# Side-chain replacements in a minibinder against a YokE-like PH domain protein

Target, a YokE-like PH domain-containing protein from Bacillota: MTLFMNEKDMNEMLASICPDGETYQGKAWGTLMSGTAEMLALGALSNVYCYVGVTEKTLVIAVLETFDISHIYGKICIPFDQFDELKVQKGLLPSQRIIKAKSGKTKIKLSLVNNSITAKIKDQKQGMLAICEVLERLKH

Starting 75-residue minibinder: MIIAKFKKIIIKGIEIFEFTLYVLTDDGKKYIIEVDFILKDNRLLPRTPKEPLVELSDKTVDEIHEIIEDIVLNN

Modelled complex:
């Protein structure tokens, strides 16, 4: 049964957009928030769901269709050496992390949480922590 | 403890499940959580993605998932 956001969809969608020769070190679902990426600006509301992965050198985001979480609407790929700004911050809840990144015209604000009523992903916490650990190592 | 109330609505052929979840957590806190889904192709599409307002344990979230799945599959 695959009623919710799930590990199968996450793994398949992130695999389909993984840069050649790279391997994901962490994967999680997340929420892209207001002010994210120009590709979402027209017709987009303030928030959309996504699957997020980090490889050894790239942040990869599969942006989901608002009314069809079984399909990718778009992708955001930011190589680590192209970050103009990267912040990993605690959110309002203890289990929440907010990732803010900027690369040229691309600007994202990403929320990751341990669990959600809208997502059924067993290893969400482990994936979120792995993503944050990789990104934290990139900060100056 | 979780009490779920729901309403199934059909608007222009689109099936919508509106949930109100009354949640009593193990530490005695009470929450009222409203979440709405569009049912499409056997997938629940949240009507409004938003930041969580409350932190729930994995046990509580798993229970909520089971309740929602049971309601949707039997209605």
């Amino acid at each position: 049964m695959t009623l919710f956001m799930n590990e199968k969809d996450m793994n398949e969608m992130l695999a389909s957009i993984c840069p050649d020769g790279e391997t994901y070190q962490g994967k999680a679902w997340g929420t892209l928030m207001s002010g994210t990426a120009e590709m979402l600006a027209l017709g987009a509301l303030s928030n959309v769901y996504c699957y997020v992965g980090v490889t050894e050198k790239t942040l990869v985001i599969a942006v989901l269709e608002t009314f069809d979480i079984s399909h990718i609407y778009g992708k955001i790929c930011i190589p680590f050496d192209q970050f103009d700004e990267l912040k990993v911050q605690k959110g309002l809840l203890p289990s929440q992390r907010i990732i803010k990144a900027k690369s040229g015209k691309t600007k994202i604000k990403l929320s990751l949480v341990n669990n959600s009523i809208t997502a059924k992903i067993k290893d969400q916490k482990q994936g979120m922590l792995a993503i944050c650990e990789v990104l934290e190592r990139l900060k100056h | 403890m979780i009490i779920a109330k729901f309403k199934k609505i059909i608007i222009k052929g689109i099936e919508i499940f509106e949930f109100t979840l009354y949640v009593l957590t193990d530490d005695g806190k009470k929450y009222i959580i409203e979440v709405d889904f569009i049912l499409k192709d056997n997938r629940l599409l949240p009507r409004t993605p938003k930041e969580p307002l409350v932190e729930l344990s994995d046990k509580t979230v798993d229970e909520i998932h089971e309740i929602i799945e049971d309601i949707v599959l039997n209605n």

In the starting complex, binder strand 4 (R43 to P46) pairs with the target's N-terminal segment at L3 and reaches target F67 to I69. The following binder loop passes target N47 to Y49 and L93 to S95, while binder helix 1 lies against target L3, F4 and the N115–K120 loop.

All structures are computed, and every gain, loss or preservation of binding is judged by calculation rather than measured. Each variant is compared with the parent sequence, the best design up to that point.

## N42Y and E69D

The binder is changed by N42Y and E69D, and the predicted result is impaired binding. Loop position 42 only grazes the target with either residue. In helix 1, the shorter D69 keeps the salt bridge to target K120 but no longer reaches F4, and binder L44 loses its backbone hydrogen bond to target L3. The effects of the two replacements cannot be separated.

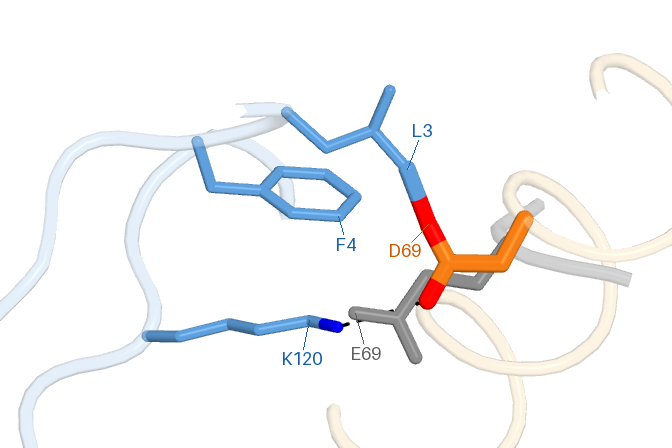
E69D, with the old side chain in gray, the new one in orange and target L3, F4 and K120 in blue. The close-ups each come from a single predicted structure, whose polar contacts are dashed; the description keeps to bonds found in a majority of the models.

## L44F

For the L44F variant, the interface is predicted to bind about as well as before. In strand 4, L44 packs against target L3 and F4 and pairs with the L3 backbone, whereas F44 retains only the L3 packing. A new salt bridge from binder R43 to target D68 may compensate. The parent sequence is unchanged.

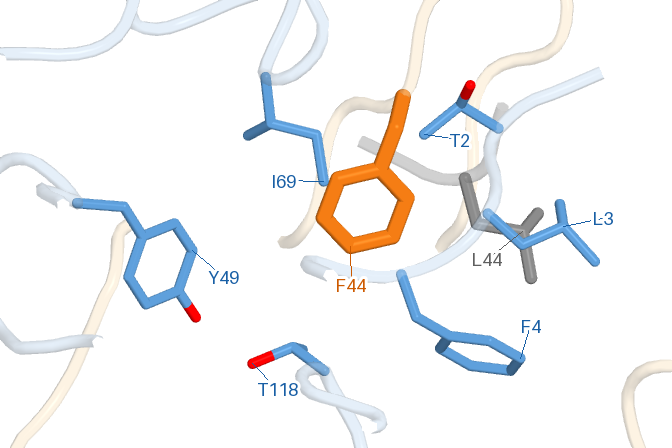
L44F among target T2, L3, F4, Y49, I69 and T118.

## L44Y

The L44Y variant is computed to be essentially neutral. Like phenylalanine, tyrosine rests on target L3 and gives up both F4 and the backbone pairing. An aromatic ring appears tolerable here but offers no advantage, so L44 stays.

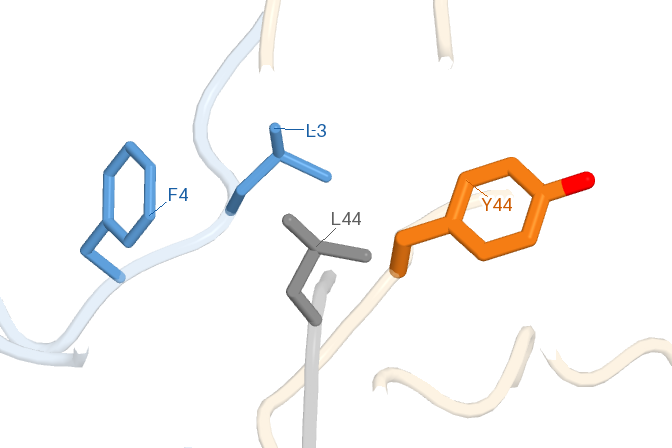
L44Y beside target L3 and F4.

## E66D

Replacement E66D is predicted to enhance binding. E66, in helix 1, has no steady target contact, and D66 only brushes target K120. Elsewhere, binder E51 gains hydrogen bonds to target S116 and T118, and binder L53 packs against L93. The benefit may be indirect, since the local contacts do not explain it. This variant becomes the parent sequence.

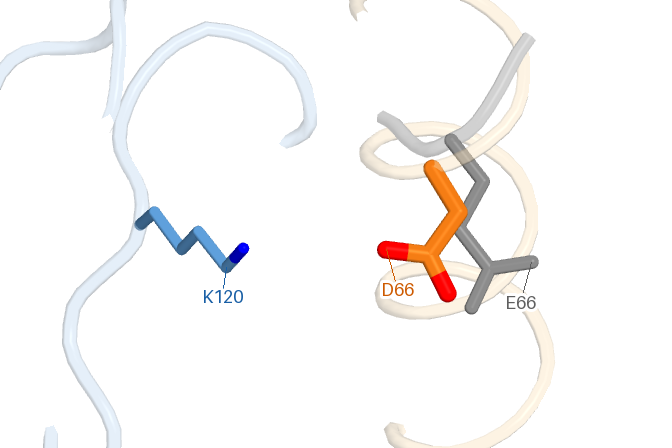
E66D near target K120.

## E69W

With E69W, the modelled interface binds far worse. In the parent sequence, E69 hydrogen-bonds to target T2 and the L3 backbone, packs against T2 and F4, and forms a salt bridge with K120. W69 merely packs against M1 and L3, and the binder shifts. The bulky, uncharged indole probably cannot replace a carboxylate in this polar network.

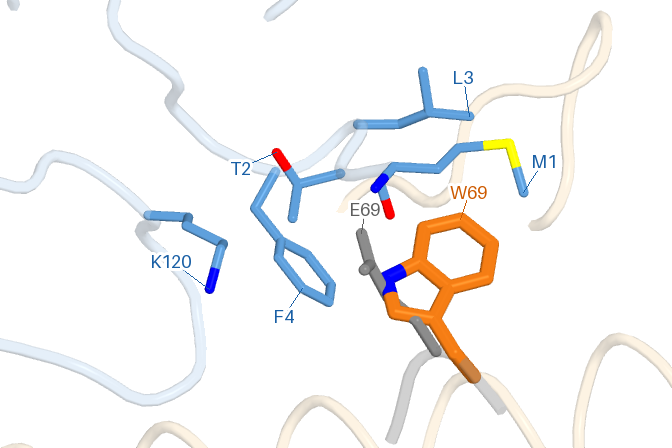
E69W with target M1 to F4 and K120.

## H65E

The H65E variant is predicted to be strongly detrimental. H65, in helix 1, packs against target F4, I117 and K120 and hydrogen-bonds to the S116 and A119 backbone. E65 keeps most of these contacts but loses the S116 bond. Histidine can donate hydrogen bonds to backbone carbonyls and ionized glutamate cannot, which may explain the penalty despite the nearby positive K120.

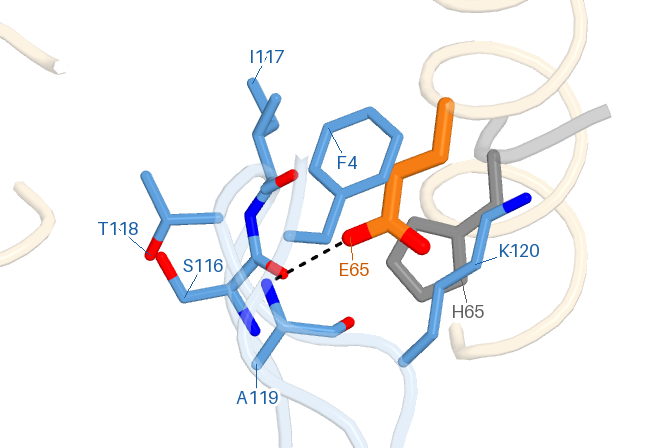
H65E against target F4 and S116 to K120.

## R43Q and E51D

Together, R43Q and E51D cause a large predicted impairment. R43, in strand 4, bonds to the target T2 and F4 backbone and forms a salt bridge with D9; neutral Q43 bonds only to the D68–S70 stretch. In the loop, E51 contacts target W29, S116 and T118, whereas the shorter D51 turns to Q96 and S111. Either lost network could be responsible.

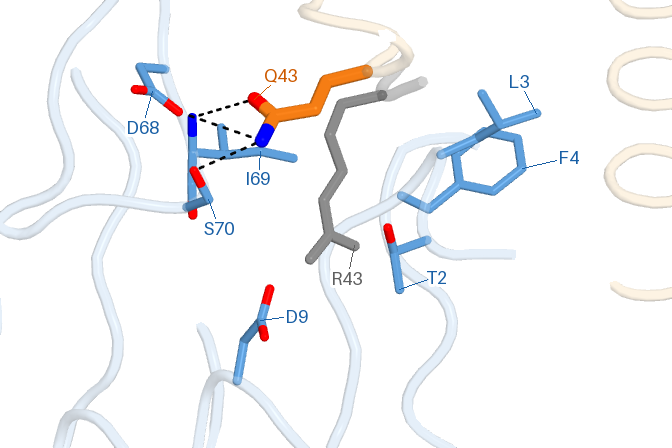
R43Q with target T2 to F4, D9 and D68 to S70.

## I64W

For the I64W variant, predicted binding is far worse. I64 packs from helix 1 against target I117, a compact pairing of aliphatic side chains. With tryptophan, the complex cannot be modelled with confidence. Crowding is a plausible cause, but there are no reliable contacts to confirm it.

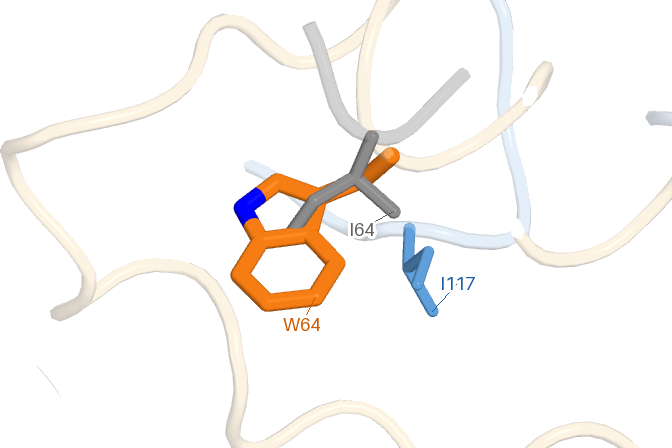
I64W beside target I117.

## T48S

The T48S variant is computed to be beneficial. Both threonine and serine at this loop position make only marginal contact with target Y49, so the lost methyl group gives no direct explanation. Elsewhere, binder R43 gains a hydrogen bond to the target L3 backbone, and binder I33 and L56 replace V35 and V61 against target I117. S48 joins D66 in the parent sequence.

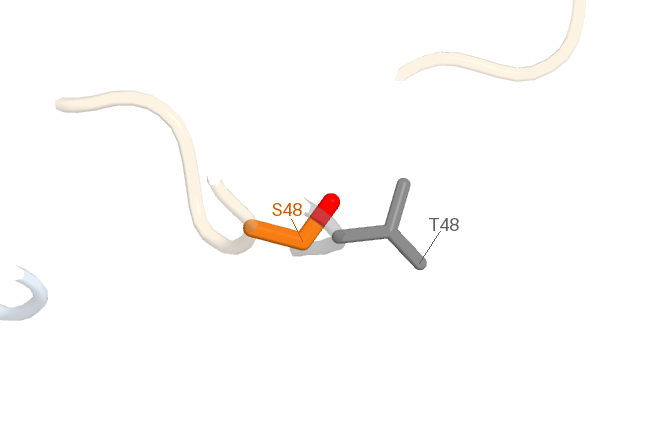
T48S, with no target residue close enough to be drawn.

## E69K

Replacement E69K is expected to impair binding severely. E69 hydrogen-bonds to target T2 and the L3 backbone and packs against T2 and F4, but K69 only packs against L3. Lysine cannot accept those hydrogen bonds, and its charge may be unwelcome near target K120. Like aspartate and tryptophan, it also loses F4, suggesting that glutamate's shape matters alongside its charge.

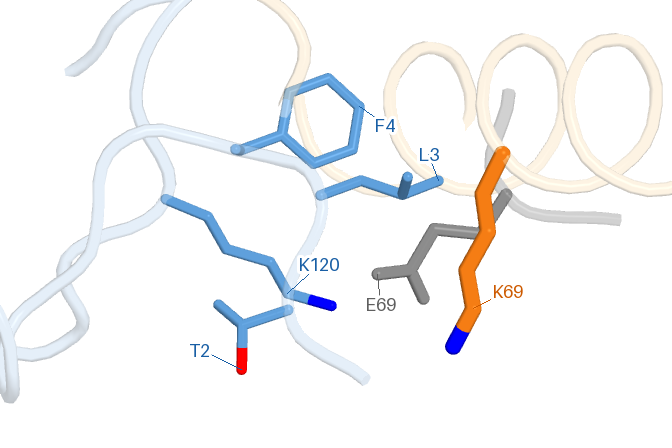
E69K with target T2, L3, F4 and K120.

## L44A and L53Y

With L44A and L53Y, the interface is predicted to bind much more weakly. The small A44 loses target F4, its backbone pairing moves from L3 to T2, and the binder shifts. Loop position 53 barely reaches the target as either leucine or tyrosine. The contacts point toward position 44, but neither replacement is tested alone.

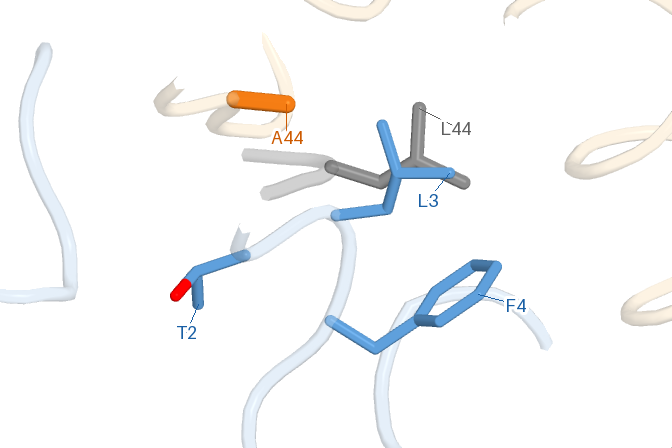
L44A beside target T2, L3 and F4.

## P52K

The P52K variant is strongly detrimental in the prediction. Loop residue P52 lightly touches target I117 and T118, and K52 has no steady contact. Binder R43 also loses its bonds to the target L3 and F4 backbone. Because so little direct contact is at stake, proline may serve mainly to hold the loop's shape.

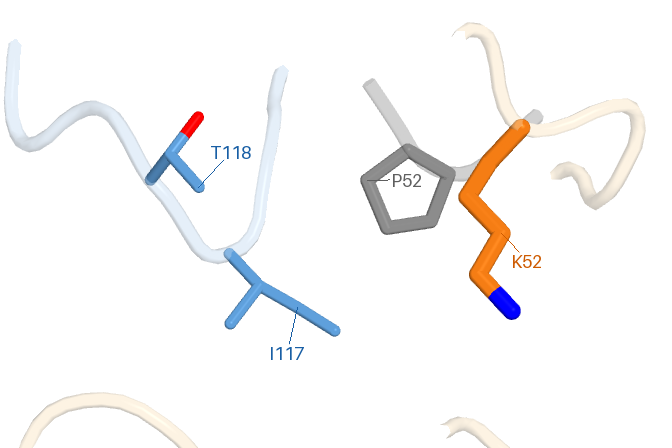
P52K near target I117 and T118.

## L53S

Replacement L53S has no net predicted effect. L53 lies at the fringe of target L93, Q96 and V113, and S53 grazes only L93. A large hydrophobic side chain seems unnecessary at this loop position, but the parent sequence keeps leucine.

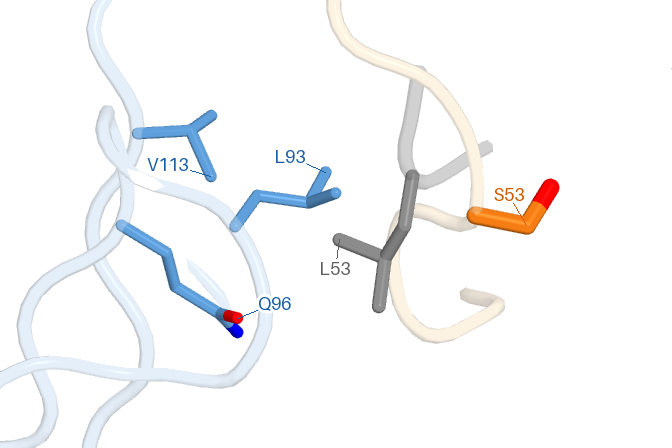
L53S near target L93, Q96 and V113.

## L45F and P49N

For the L45F and P49N variant, the modelled interface binds better. In strand 4, L45 packs against target M5 and I69, whereas the broader F45 covers D68, I69 and S70. In the loop, N49 preserves proline's packing against target N47, V48 and Y49 and adds hydrogen bonds to T66 and the N47 backbone. Both changes could contribute, and both enter the parent sequence.

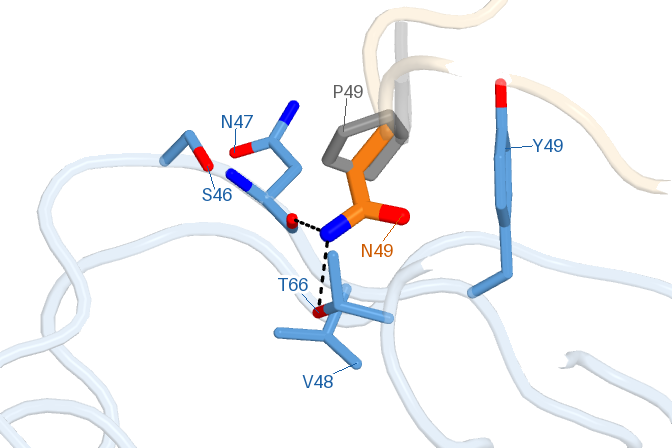
P49N with target S46 to Y49 and T66.

## L44V

The L44V variant is computed to be highly detrimental. V44 packs against target M1 and L3, losing leucine's F4 contact and backbone pairing with L3, and the binder shifts. The aromatic replacements lose the same contacts without penalty in an earlier parent sequence, so valine's short, β-branched shape may be the additional problem.

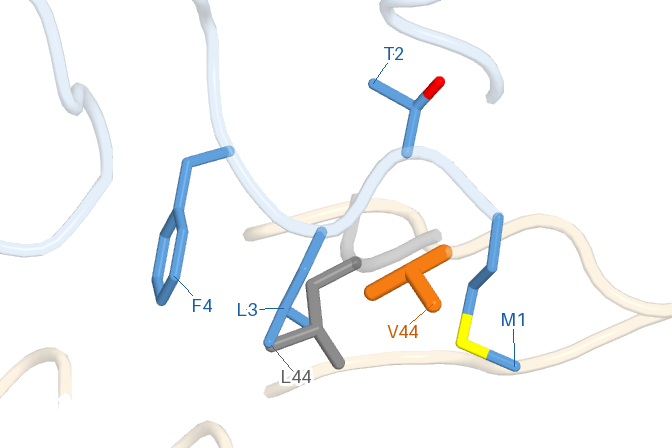
L44V with target M1 to F4.

## L44I

Replacement L44I also brings a large predicted impairment. Like valine, I44 contacts target M1 and L3 and loses both F4 and the backbone pairing. Isoleucine matches leucine in size and is similarly hydrophobic, which suggests that branching next to the backbone fits poorly here.

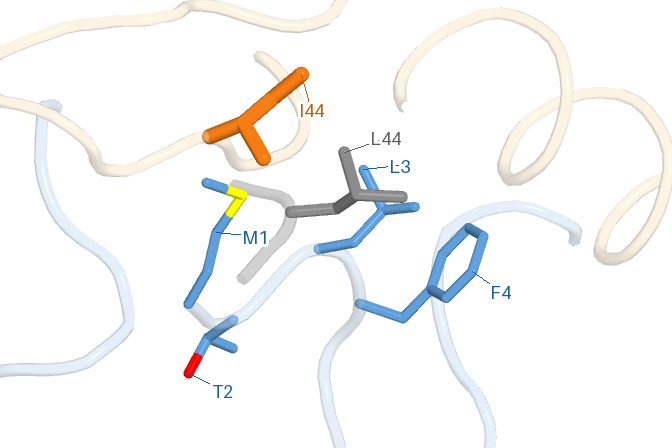
L44I with target M1 to F4.

## F45I

With F45I, the interface is predicted to bind worse. I45 packs against target F67 and I69 instead of spanning D68 to S70, and binder K40 loses its salt bridge to D68. The flat ring appears to suit this surface better. Since leucine is not restored, this comparison does not settle phenylalanine's share of the earlier gain.

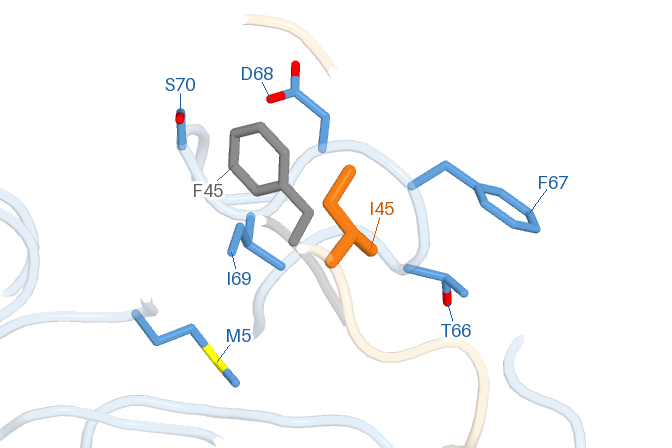
F45I against target M5 and T66 to S70.

## D58N

The D58N variant is predicted to be severely detrimental. D58, in helix 1, hydrogen-bonds to target N115, and with asparagine no dependable binding arrangement emerges. The two side chains are nearly the same size, so the carboxylate's charge or second acceptor oxygen may matter, although the cause remains uncertain.

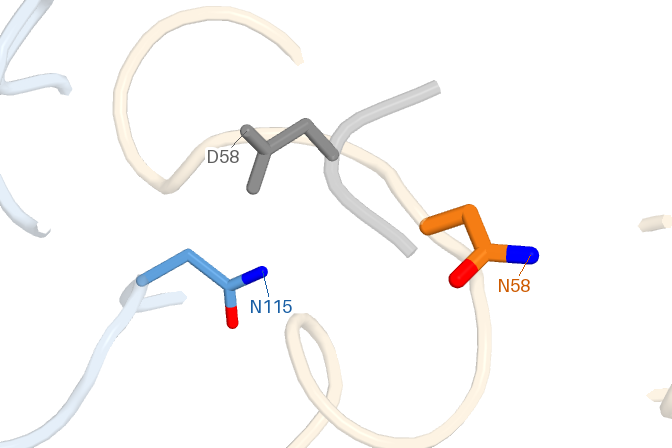
D58N near target N115, with the variant laid onto the parent sequence's pose.

## The resulting design

The best design carries L45F, T48S, P49N and E66D: MIIAKFKKIIIKGIEIFEFTLYVLTDDGKKYIIEVDFILKDNRLFPRSNKEPLVELSDKTVDEIHDIIEDIVLNN

Its interface is modelled with confidence, and it is predicted to bind far better than the starting minibinder.

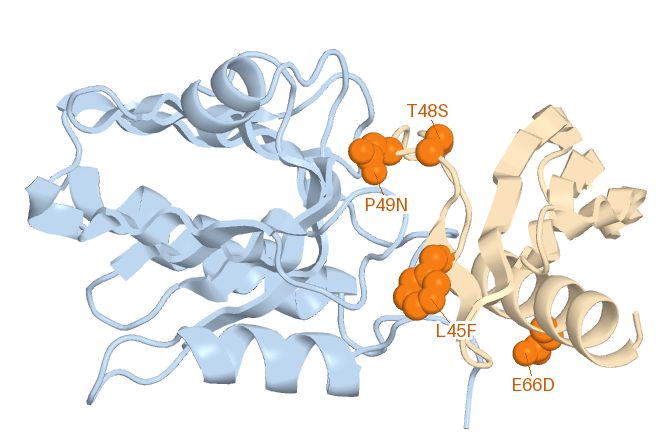
The whole final complex, with the target in pale blue, the binder in pale orange and side chains that differ from the start as orange spheres.

## What the target wants from a binder

At the target's N-terminal segment, the predictions favor leucine at binder position 44 and glutamate at 69, with R43 bridging to target D9. Along the target's N115–K120 loop, they favor a carboxylate at binder position 58, a compact aliphatic residue at 64 and histidine at 65. Binder E51 also bonds to this loop, although it and R43 are tested only together.

The predictions further favor aromatic F45 over the target's D68–S70 stretch, combined with hydrogen-bonding N49 near target N47 and T66. Binder S48, P52 and D66 are preferred despite little direct contact, while position 53 tolerates serine. The replacements to avoid, on these predictions, are β-branched residues at 44, isoleucine at 45, lysine at 52, asparagine at 58, tryptophan at 64, glutamate at 65, and bulky or positive side chains at 69.